Substitutions in a minibinder against a lipocalin-like protein

The target is a lipocalin-like domain-containing protein from Bacteroidales.

Target sequence: MVCMTWGCDKKWPINGNLDGYWQLMTVETKANGTKTDCHRMYMGIQLHMVELTDLGGNGYKSFFGEFSYDEDQDIVIIKNLKGKNATSDDGQLAAIPDLNPYGINAQETVFKVVKADGKALILESDYARLTLRSF

Starting binder sequence: MKVKITKNGKTVVTDEDMPPMFMNDVDEDGYEYIYSFEIKNGKLIISRYDLETPSLEYISSDDFEIEILD

Structure prediction before any mutation:
């Protein structure tokens, strides 16, 4: 019984076409249909981690948290998002309003994978539809 | 500023116009980490994530080979 952990094959592609760094292009809020064009905002996906980053000078905060992908159901769960700029890096979950610019309105969000072809990624929750592009 | 970052035969090239870039690593004790590299205000910022929680630590460039490509 040697290969019971996720690390048995170090090259195992647990996230498939979702892995990597993605530019967040639009956030469409479902309640009112508002579609916001994003400027130099990013979602990085690696293993069981997600990174949300504002490099556009928009005044938004940046975060990291847990990422999981269920390929059988084609769903993503993002949870336990924490601020990157906090003095205590292990301490505090992000305030929900600070997550809204990234199309997230809860500490645990379930996204359906609408599209993932390695170039385009479309994620849809009850709150928002996110359009992302690889660069 | 464009930088080339190398550790254990793995190389990442980034600049202030790119998104952050990931690098996976395993230390001498067998622990796995994810590094995220970004250029902000002319400085290289290195975030190290352990994979259990995850948790974040900002680290110096001392463990990496750094080459400025400009």
């Amino acid at each position: 019984m040697v290969c019971m952990t996720w690390g048995c094959d170090k090259k195992w592609p647990i996230n498939g076409n979702l892995d990597g760094y993605w530019q967040l292009m639009t956030v469409e809020t479902k309640a009112n249909g508002t579609k916001t064009d994003c400027h130099r905002m990013y979602m990085g996906i690696q293993l069981h981690m997600v990174e949300l980053t504002d490099l556009g000078g928009n005044g938004y905060k940046s975060f990291f948290g847990e990422f999981s992908y269920d390929e059988d159901q084609d769903i993503v769960i993002i949870k336990n998002l924490k601020g990157k700029n906090a003095t205590s890096d292990d301490g505090q979950l992000a305030a929900i309003p600070d997550l809204n610019p990234y199309g997230i309105n809860a500490q645990e969000t379930v996204f359906k994978v609408v599209k993932a072809d390695g170039k385009a990624l479309i994620l849809e929750s009850d709150y928002a539809r996110l359009t992302l592009r690889s660069f | 500023m464009k930088v080339k970052i190398t550790k254990n035969g793995k190389t990442v090239v980034t600049d202030e116009d790119m998104p952050p870039m990931f690098m996976n690593d395993v230390d001498e004790d067998g622990y796995e980490y994810i590094y995220s590299f970004e250029i902000k205000n002319g400085k290289l910022i290195i975030s190290r994530y352990d994979l259990e929680t995850p948790s974040l630590e900002y680290i110096s460039s001392d463990d990496f080979e750094i080459e400025i490509l400009d």

All structures and changes in binding described here are computational predictions, not experimental observations.

The first mutant carries P19Y, and predicted affinity falls sharply. In the starting design, this loop proline rests against target Tyr21, Tyr42 and Phe135. With tyrosine, the binder cannot be placed reliably on the target, suggesting that the site needs a compact residue or proline's restraint on the backbone. The starting design remains the incumbent, the best so far.

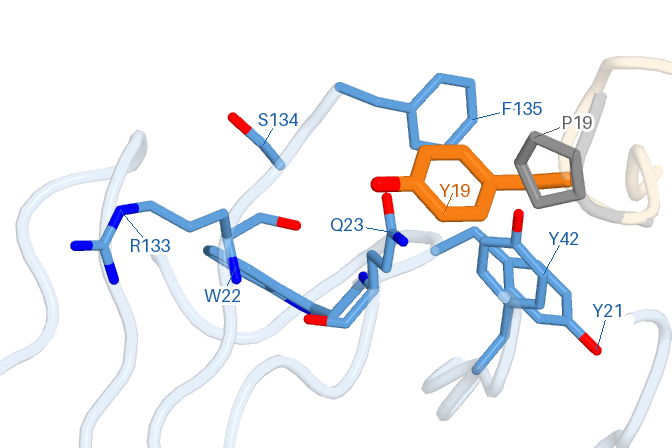
P19Y is overlaid on the earlier pose, with the old side chain gray, the new one orange and target residues, including Tyr21, Tyr42 and Phe135, blue. Each close-up shows one of several predicted models, with close polar atoms joined by dashes; the text follows the consensus of the predictions, so the two can differ.

L51D is predicted to improve binding. The loop leucine touches only target Leu47. Aspartate keeps that contact and hydrogen bonds to both the backbone and side chain of target His48, which probably anchors the loop. Binder Glu32, Glu52 and Pro54 also gain contacts, although binder Tyr58 loses its bond to the target Lys84 backbone. This mutant becomes the incumbent.

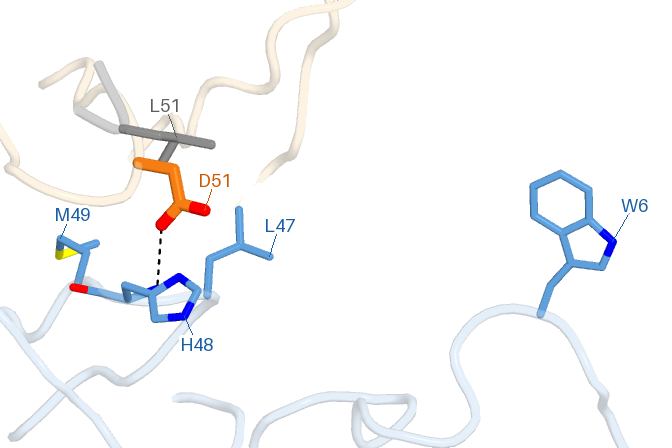
L51D is shown with target Leu47, His48 and Met49.

M21Q is predicted to be tolerated, with essentially no change in affinity. Neither methionine nor glutamine makes a lasting target contact from this strand 3 position, which may explain the indifference. The substitution is not kept.

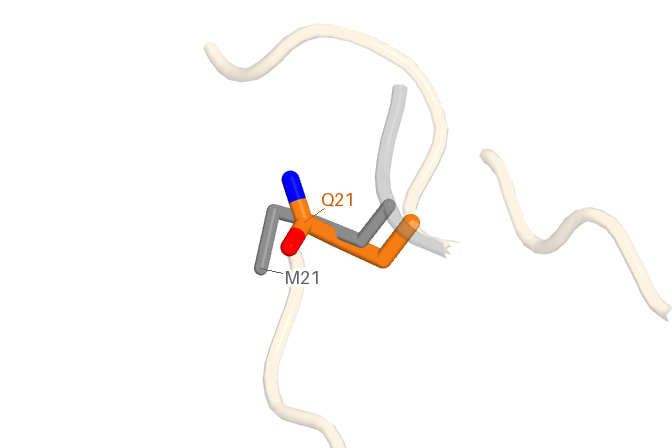
M21Q is shown, with no target residue near enough to draw.

For D51E, the predicted effect is negative. Glutamate still bonds to the target His48 side chain but loses the backbone bond, and binder Glu32 and Glu52 lose their new contacts. Since the charge is unchanged, the extra methylene probably spoils the geometry. The binder keeps Asp51.

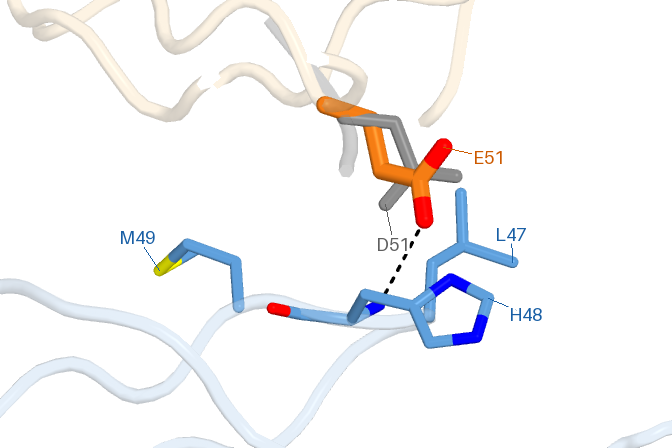
D51E appears beside target Leu47, His48 and Met49.

Predicted affinity also falls with D51K. Lysine touches target Leu47 but forms neither bond to target His48. Together, the substitutions here suggest that the loop needs a short hydrogen bond acceptor, and the incumbent stands.

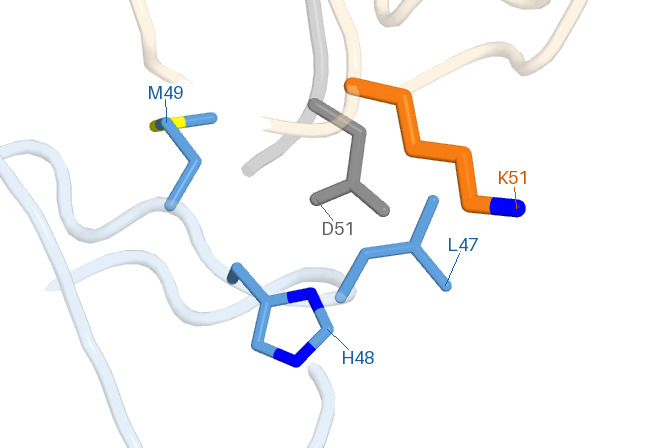
D51K is drawn with target Leu47, His48 and Met49.

I34Y+Y58M is predicted to be severely damaging. On strand 4, tyrosine meets the same target residues as isoleucine, Gln46, Leu47 and Met49, but binder Phe22 loses contact with target Gly44 and Ile45. On strand 6, methionine gives up tyrosine's bond to the target Asn85 backbone and its packing along that loop, merely grazing target Lys84. Either crowding at position 34 or the lost loop contacts could be responsible. Both substitutions are dropped.

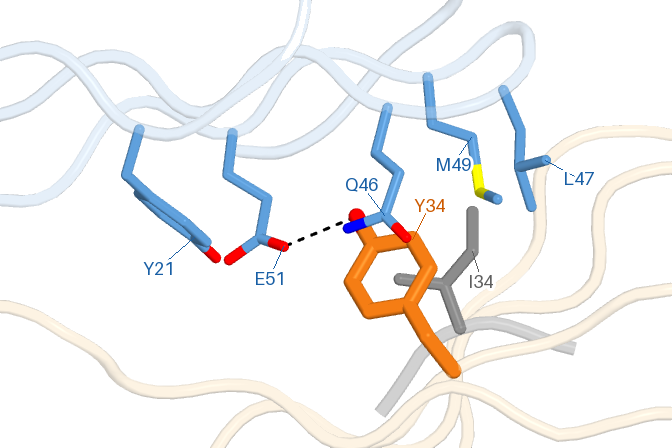
I34Y is shown with target Gln46, Leu47 and Met49.

N24S is predicted to impair binding. The strand 3 asparagine lies against target Gln46 and hydrogen bonds to it, whereas serine hardly reaches it. Serine is probably too short to replace the amide, so the binder retains Asn24.

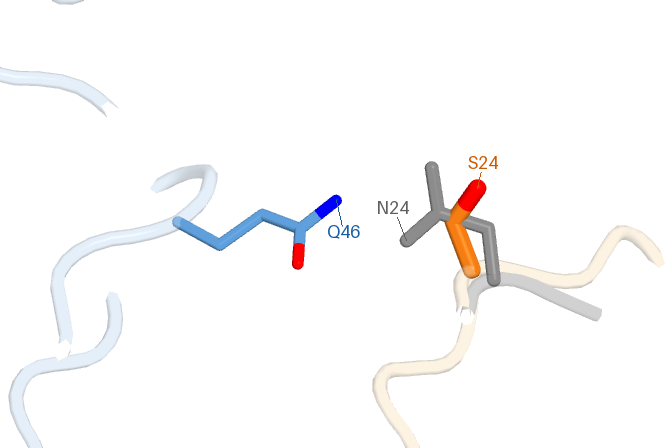
N24S appears beside target Gln46.

With L56E, predicted affinity falls steeply. The strand 6 leucine sits against target Phe64 and Lys84, and the mutant yields no dependable complex. Although a lysine is nearby, placing a carboxylate against an aromatic ring probably costs too much in lost hydration. Leucine stays.

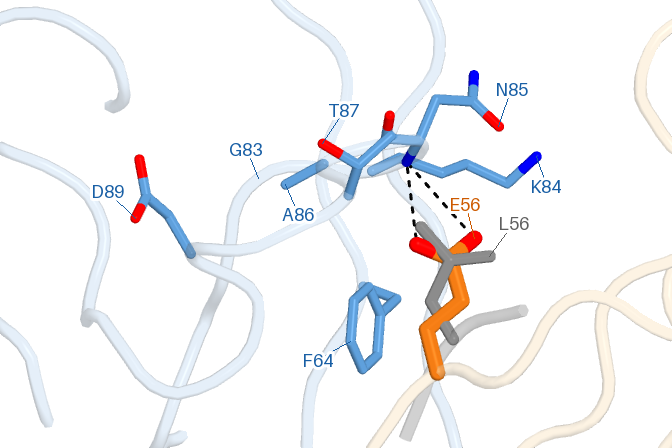
L56E is drawn with target Phe64, Lys84 and Asp89.

Y49F+E52D leaves predicted affinity about level. On strand 5, phenylalanine preserves the ring's contacts with target Met49, Glu51 and Phe64 but lacks the hydroxyl that bonds to target Glu51 and Lys84. In the following loop, the shorter Asp52 only brushes target His48, against which glutamate had packed. The pair is not carried forward.

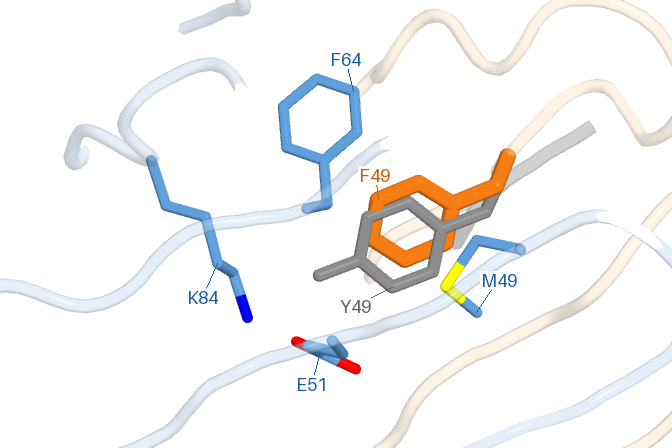
Y49F is shown with target Met49, Glu51, Phe64 and Lys84.

The predicted effect of E28D+Y49F is positive. Phenylalanine again keeps the packing without the hydrogen bonds, and in both mutants binder Pro19, Pro20 and Met21 shift their contacts, with Met21 reaching target Tyr21. Neither acid at loop position 28 has a steady target contact, so the contacts do not explain why this pair fares better, and neither substitution can take sole credit. Both enter the incumbent.

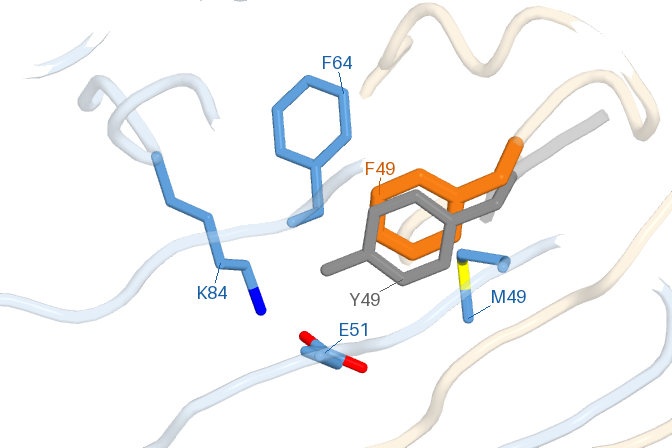
Y49F appears among target Met49, Glu51, Phe64 and Lys84.

I34L is predicted to be damaging. Leucine holds on to target Gln46 and Met49 but loses target Leu47. As the two side chains are equal in size, isoleucine's beta-branched shape probably suits this strand position better, and it is retained.

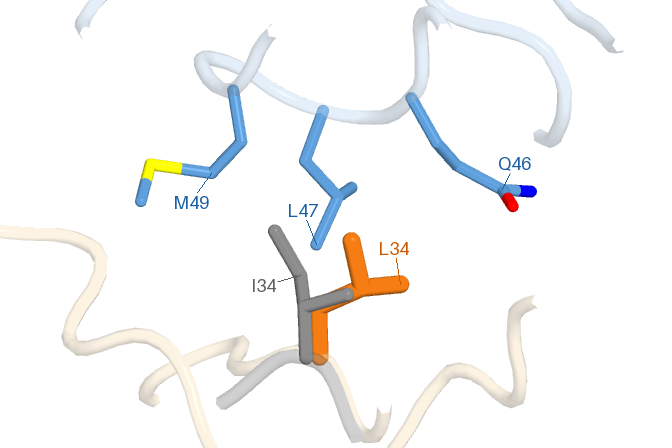
I34L is drawn with target Gln46, Leu47 and Met49.

Predicted affinity falls with N24Y. The ring reaches target Trp12 and still touches target Leu47, but the hydrogen bond to target Gln46 disappears. Serine loses the same bond, suggesting that it matters more than added bulk. The incumbent is unchanged.

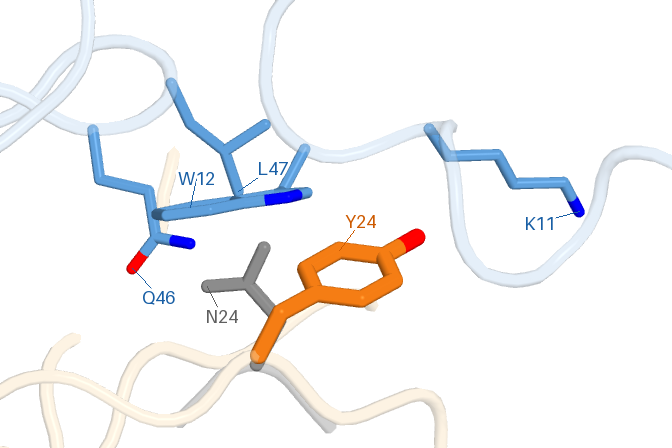
N24Y is shown with target Trp12, Gln46 and Leu47.

M18Q has a neutral predicted effect. The loop methionine lies against target Phe135, while glutamine only skims target Leu55 and Phe135. This hydrophobic contact seems to contribute little, and the substitution is not adopted.

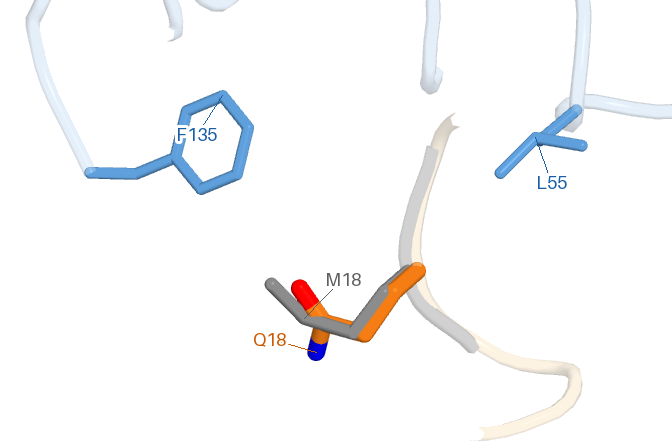
M18Q appears beside target Leu55 and Phe135.

E52R+L56Y is predicted to impair binding greatly. In the incumbent, Glu52 makes only glancing contact with target His48 and Glu66, while binder Leu56 fits against target Phe64, Lys84 and Asp89. No trustworthy arrangement emerges for the mutant. An oversized ring at position 56 is a plausible cause, but the charge reversal may contribute. Neither substitution is kept.

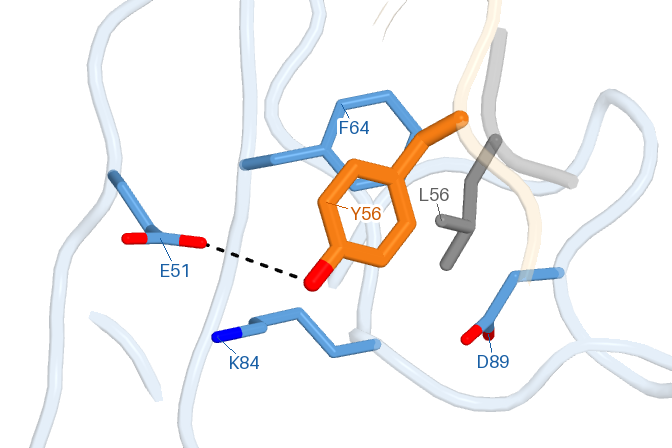
L56Y is drawn with target Phe64, Lys84 and Asp89.

P54S is predicted to be advantageous. On strand 6, proline touches target Met49, Phe64, Gly65 and Glu66, of which serine keeps only Glu66. However, new hydrogen bonds join binder Ser47 to target Lys84 and binder Tyr58 to target Asp90. Removing proline's constraint may let the strands settle more favorably despite the reduced local packing. This mutant becomes the incumbent.

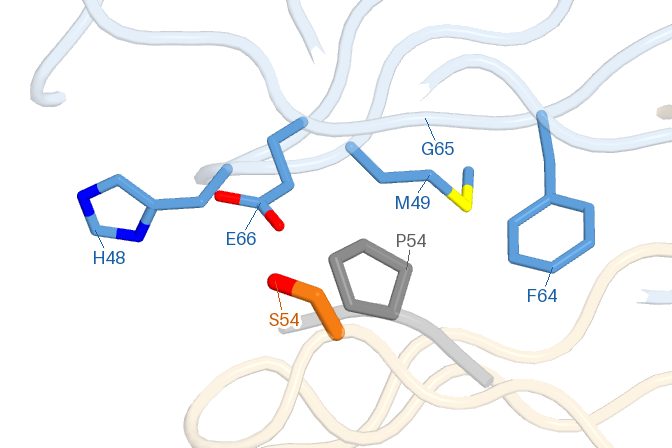
P54S is shown with target Met49, Phe64, Gly65 and Glu66.

The predicted effect of L56V is strongly negative. Leucine contacts target Phe64 and Lys84, whereas the valine mutant has no reliable placement. Valine is probably too short to fill this space, implying that hydrophobicity alone is insufficient. The binder keeps Leu56.

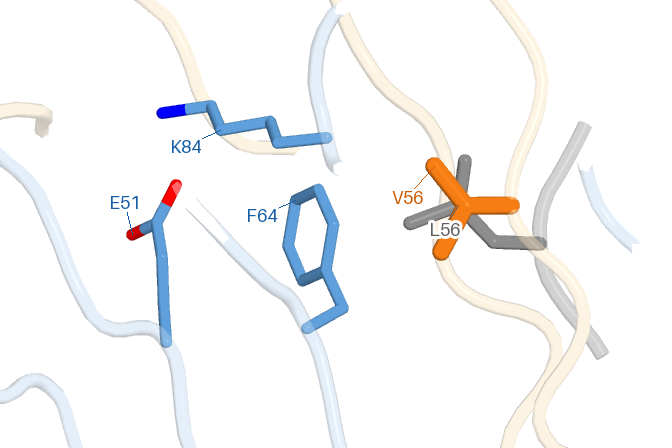
L56V appears beside target Glu51, Phe64 and Lys84.

F49Y, which restores the starting residue, is predicted to impair binding. Tyrosine keeps the packing against target Met49 and Phe64 and now bonds to the target His48 backbone, while binder Ser47 loses its bond to target Lys84. Accommodating the hydroxyl may disturb that neighboring interaction. This single substitution isolates a preference for phenylalanine in the current background, and it stays.

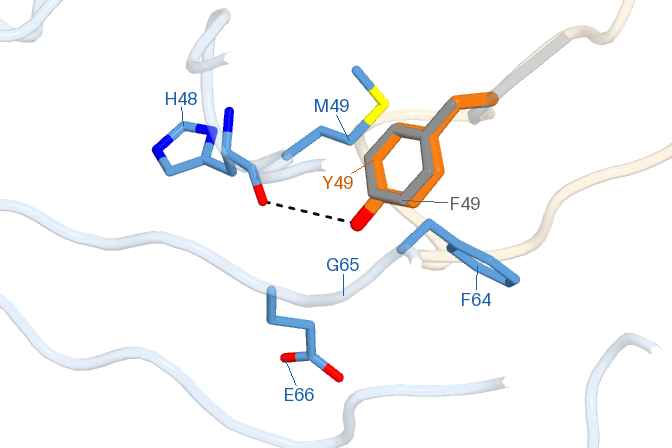
F49Y is drawn with target His48, Met49 and Phe64.

D17H is predicted to be tolerated, without a gain. Both residues bond to target Arg40 through the binder's loop backbone, so side chain identity probably matters little. The incumbent stands.

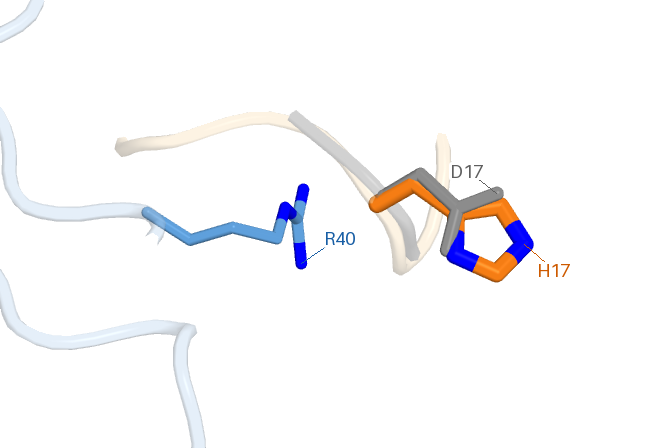
D17H is shown with target Arg40.

Predicted affinity falls sharply with K40T. The strand 4 lysine only grazes target Asn85, and threonine makes no lasting contact. The bond from binder Ser47 to target Lys84 also disappears, hinting at an indirect effect, but the contacts do not explain so large a loss. Lysine is retained.

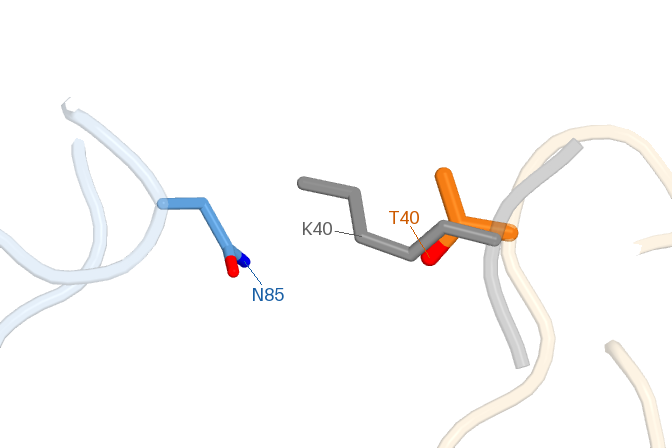
K40T appears beside target Asn85.

The best design overall carries E28D+Y49F+L51D+P54S. Its predicted binding is far better than that of the starting design, and its interface is modelled with confidence.

Final binder sequence: MKVKITKNGKTVVTDEDMPPMFMNDVDDDGYEYIYSFEIKNGKLIISRFDDETSSLEYISSDDFEIEILD

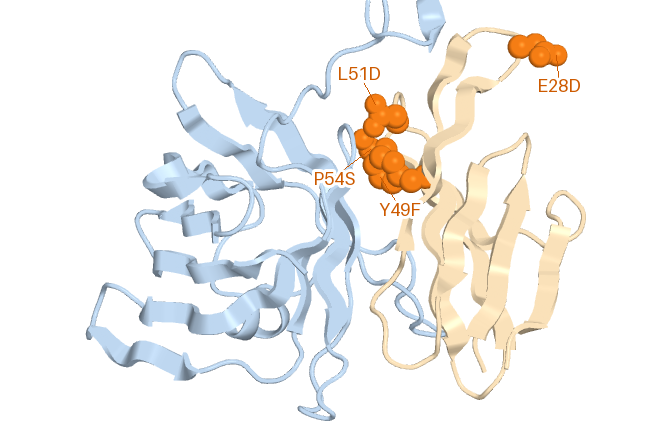
The final complex is shown with the target pale blue, the binder pale orange and the side chains that differ from the start as orange spheres.

Against this target, the predictions favor closely fitted nonpolar side chains on the binder's strands. Binder Phe49 and Leu56 cover target Phe64, and binder Ile34 lies across target Gln46, Leu47 and Met49. Binder Phe22 also packs broadly, including against target Tyr21 and Met49, although no mutant tests it. In the preceding loop, compact Pro19 suits the aromatic patch at target Tyr42 and Phe135.

Around this core, the predictions favor polar groups of matching reach: a short acid at binder position 51 for target His48, and an amide at binder position 24 for target Gln46. They also prefer serine to proline at binder position 54, and lysine to threonine at 40. Binder positions 17, 18 and 21 accept the substitutions tried. The changes to avoid on the binder are a large ring at 19, a charged or shorter side chain at 56, longer side chains at 51, loss of the amide at 24, leucine at 34 and, in the final background, a hydroxyl on the ring at 49.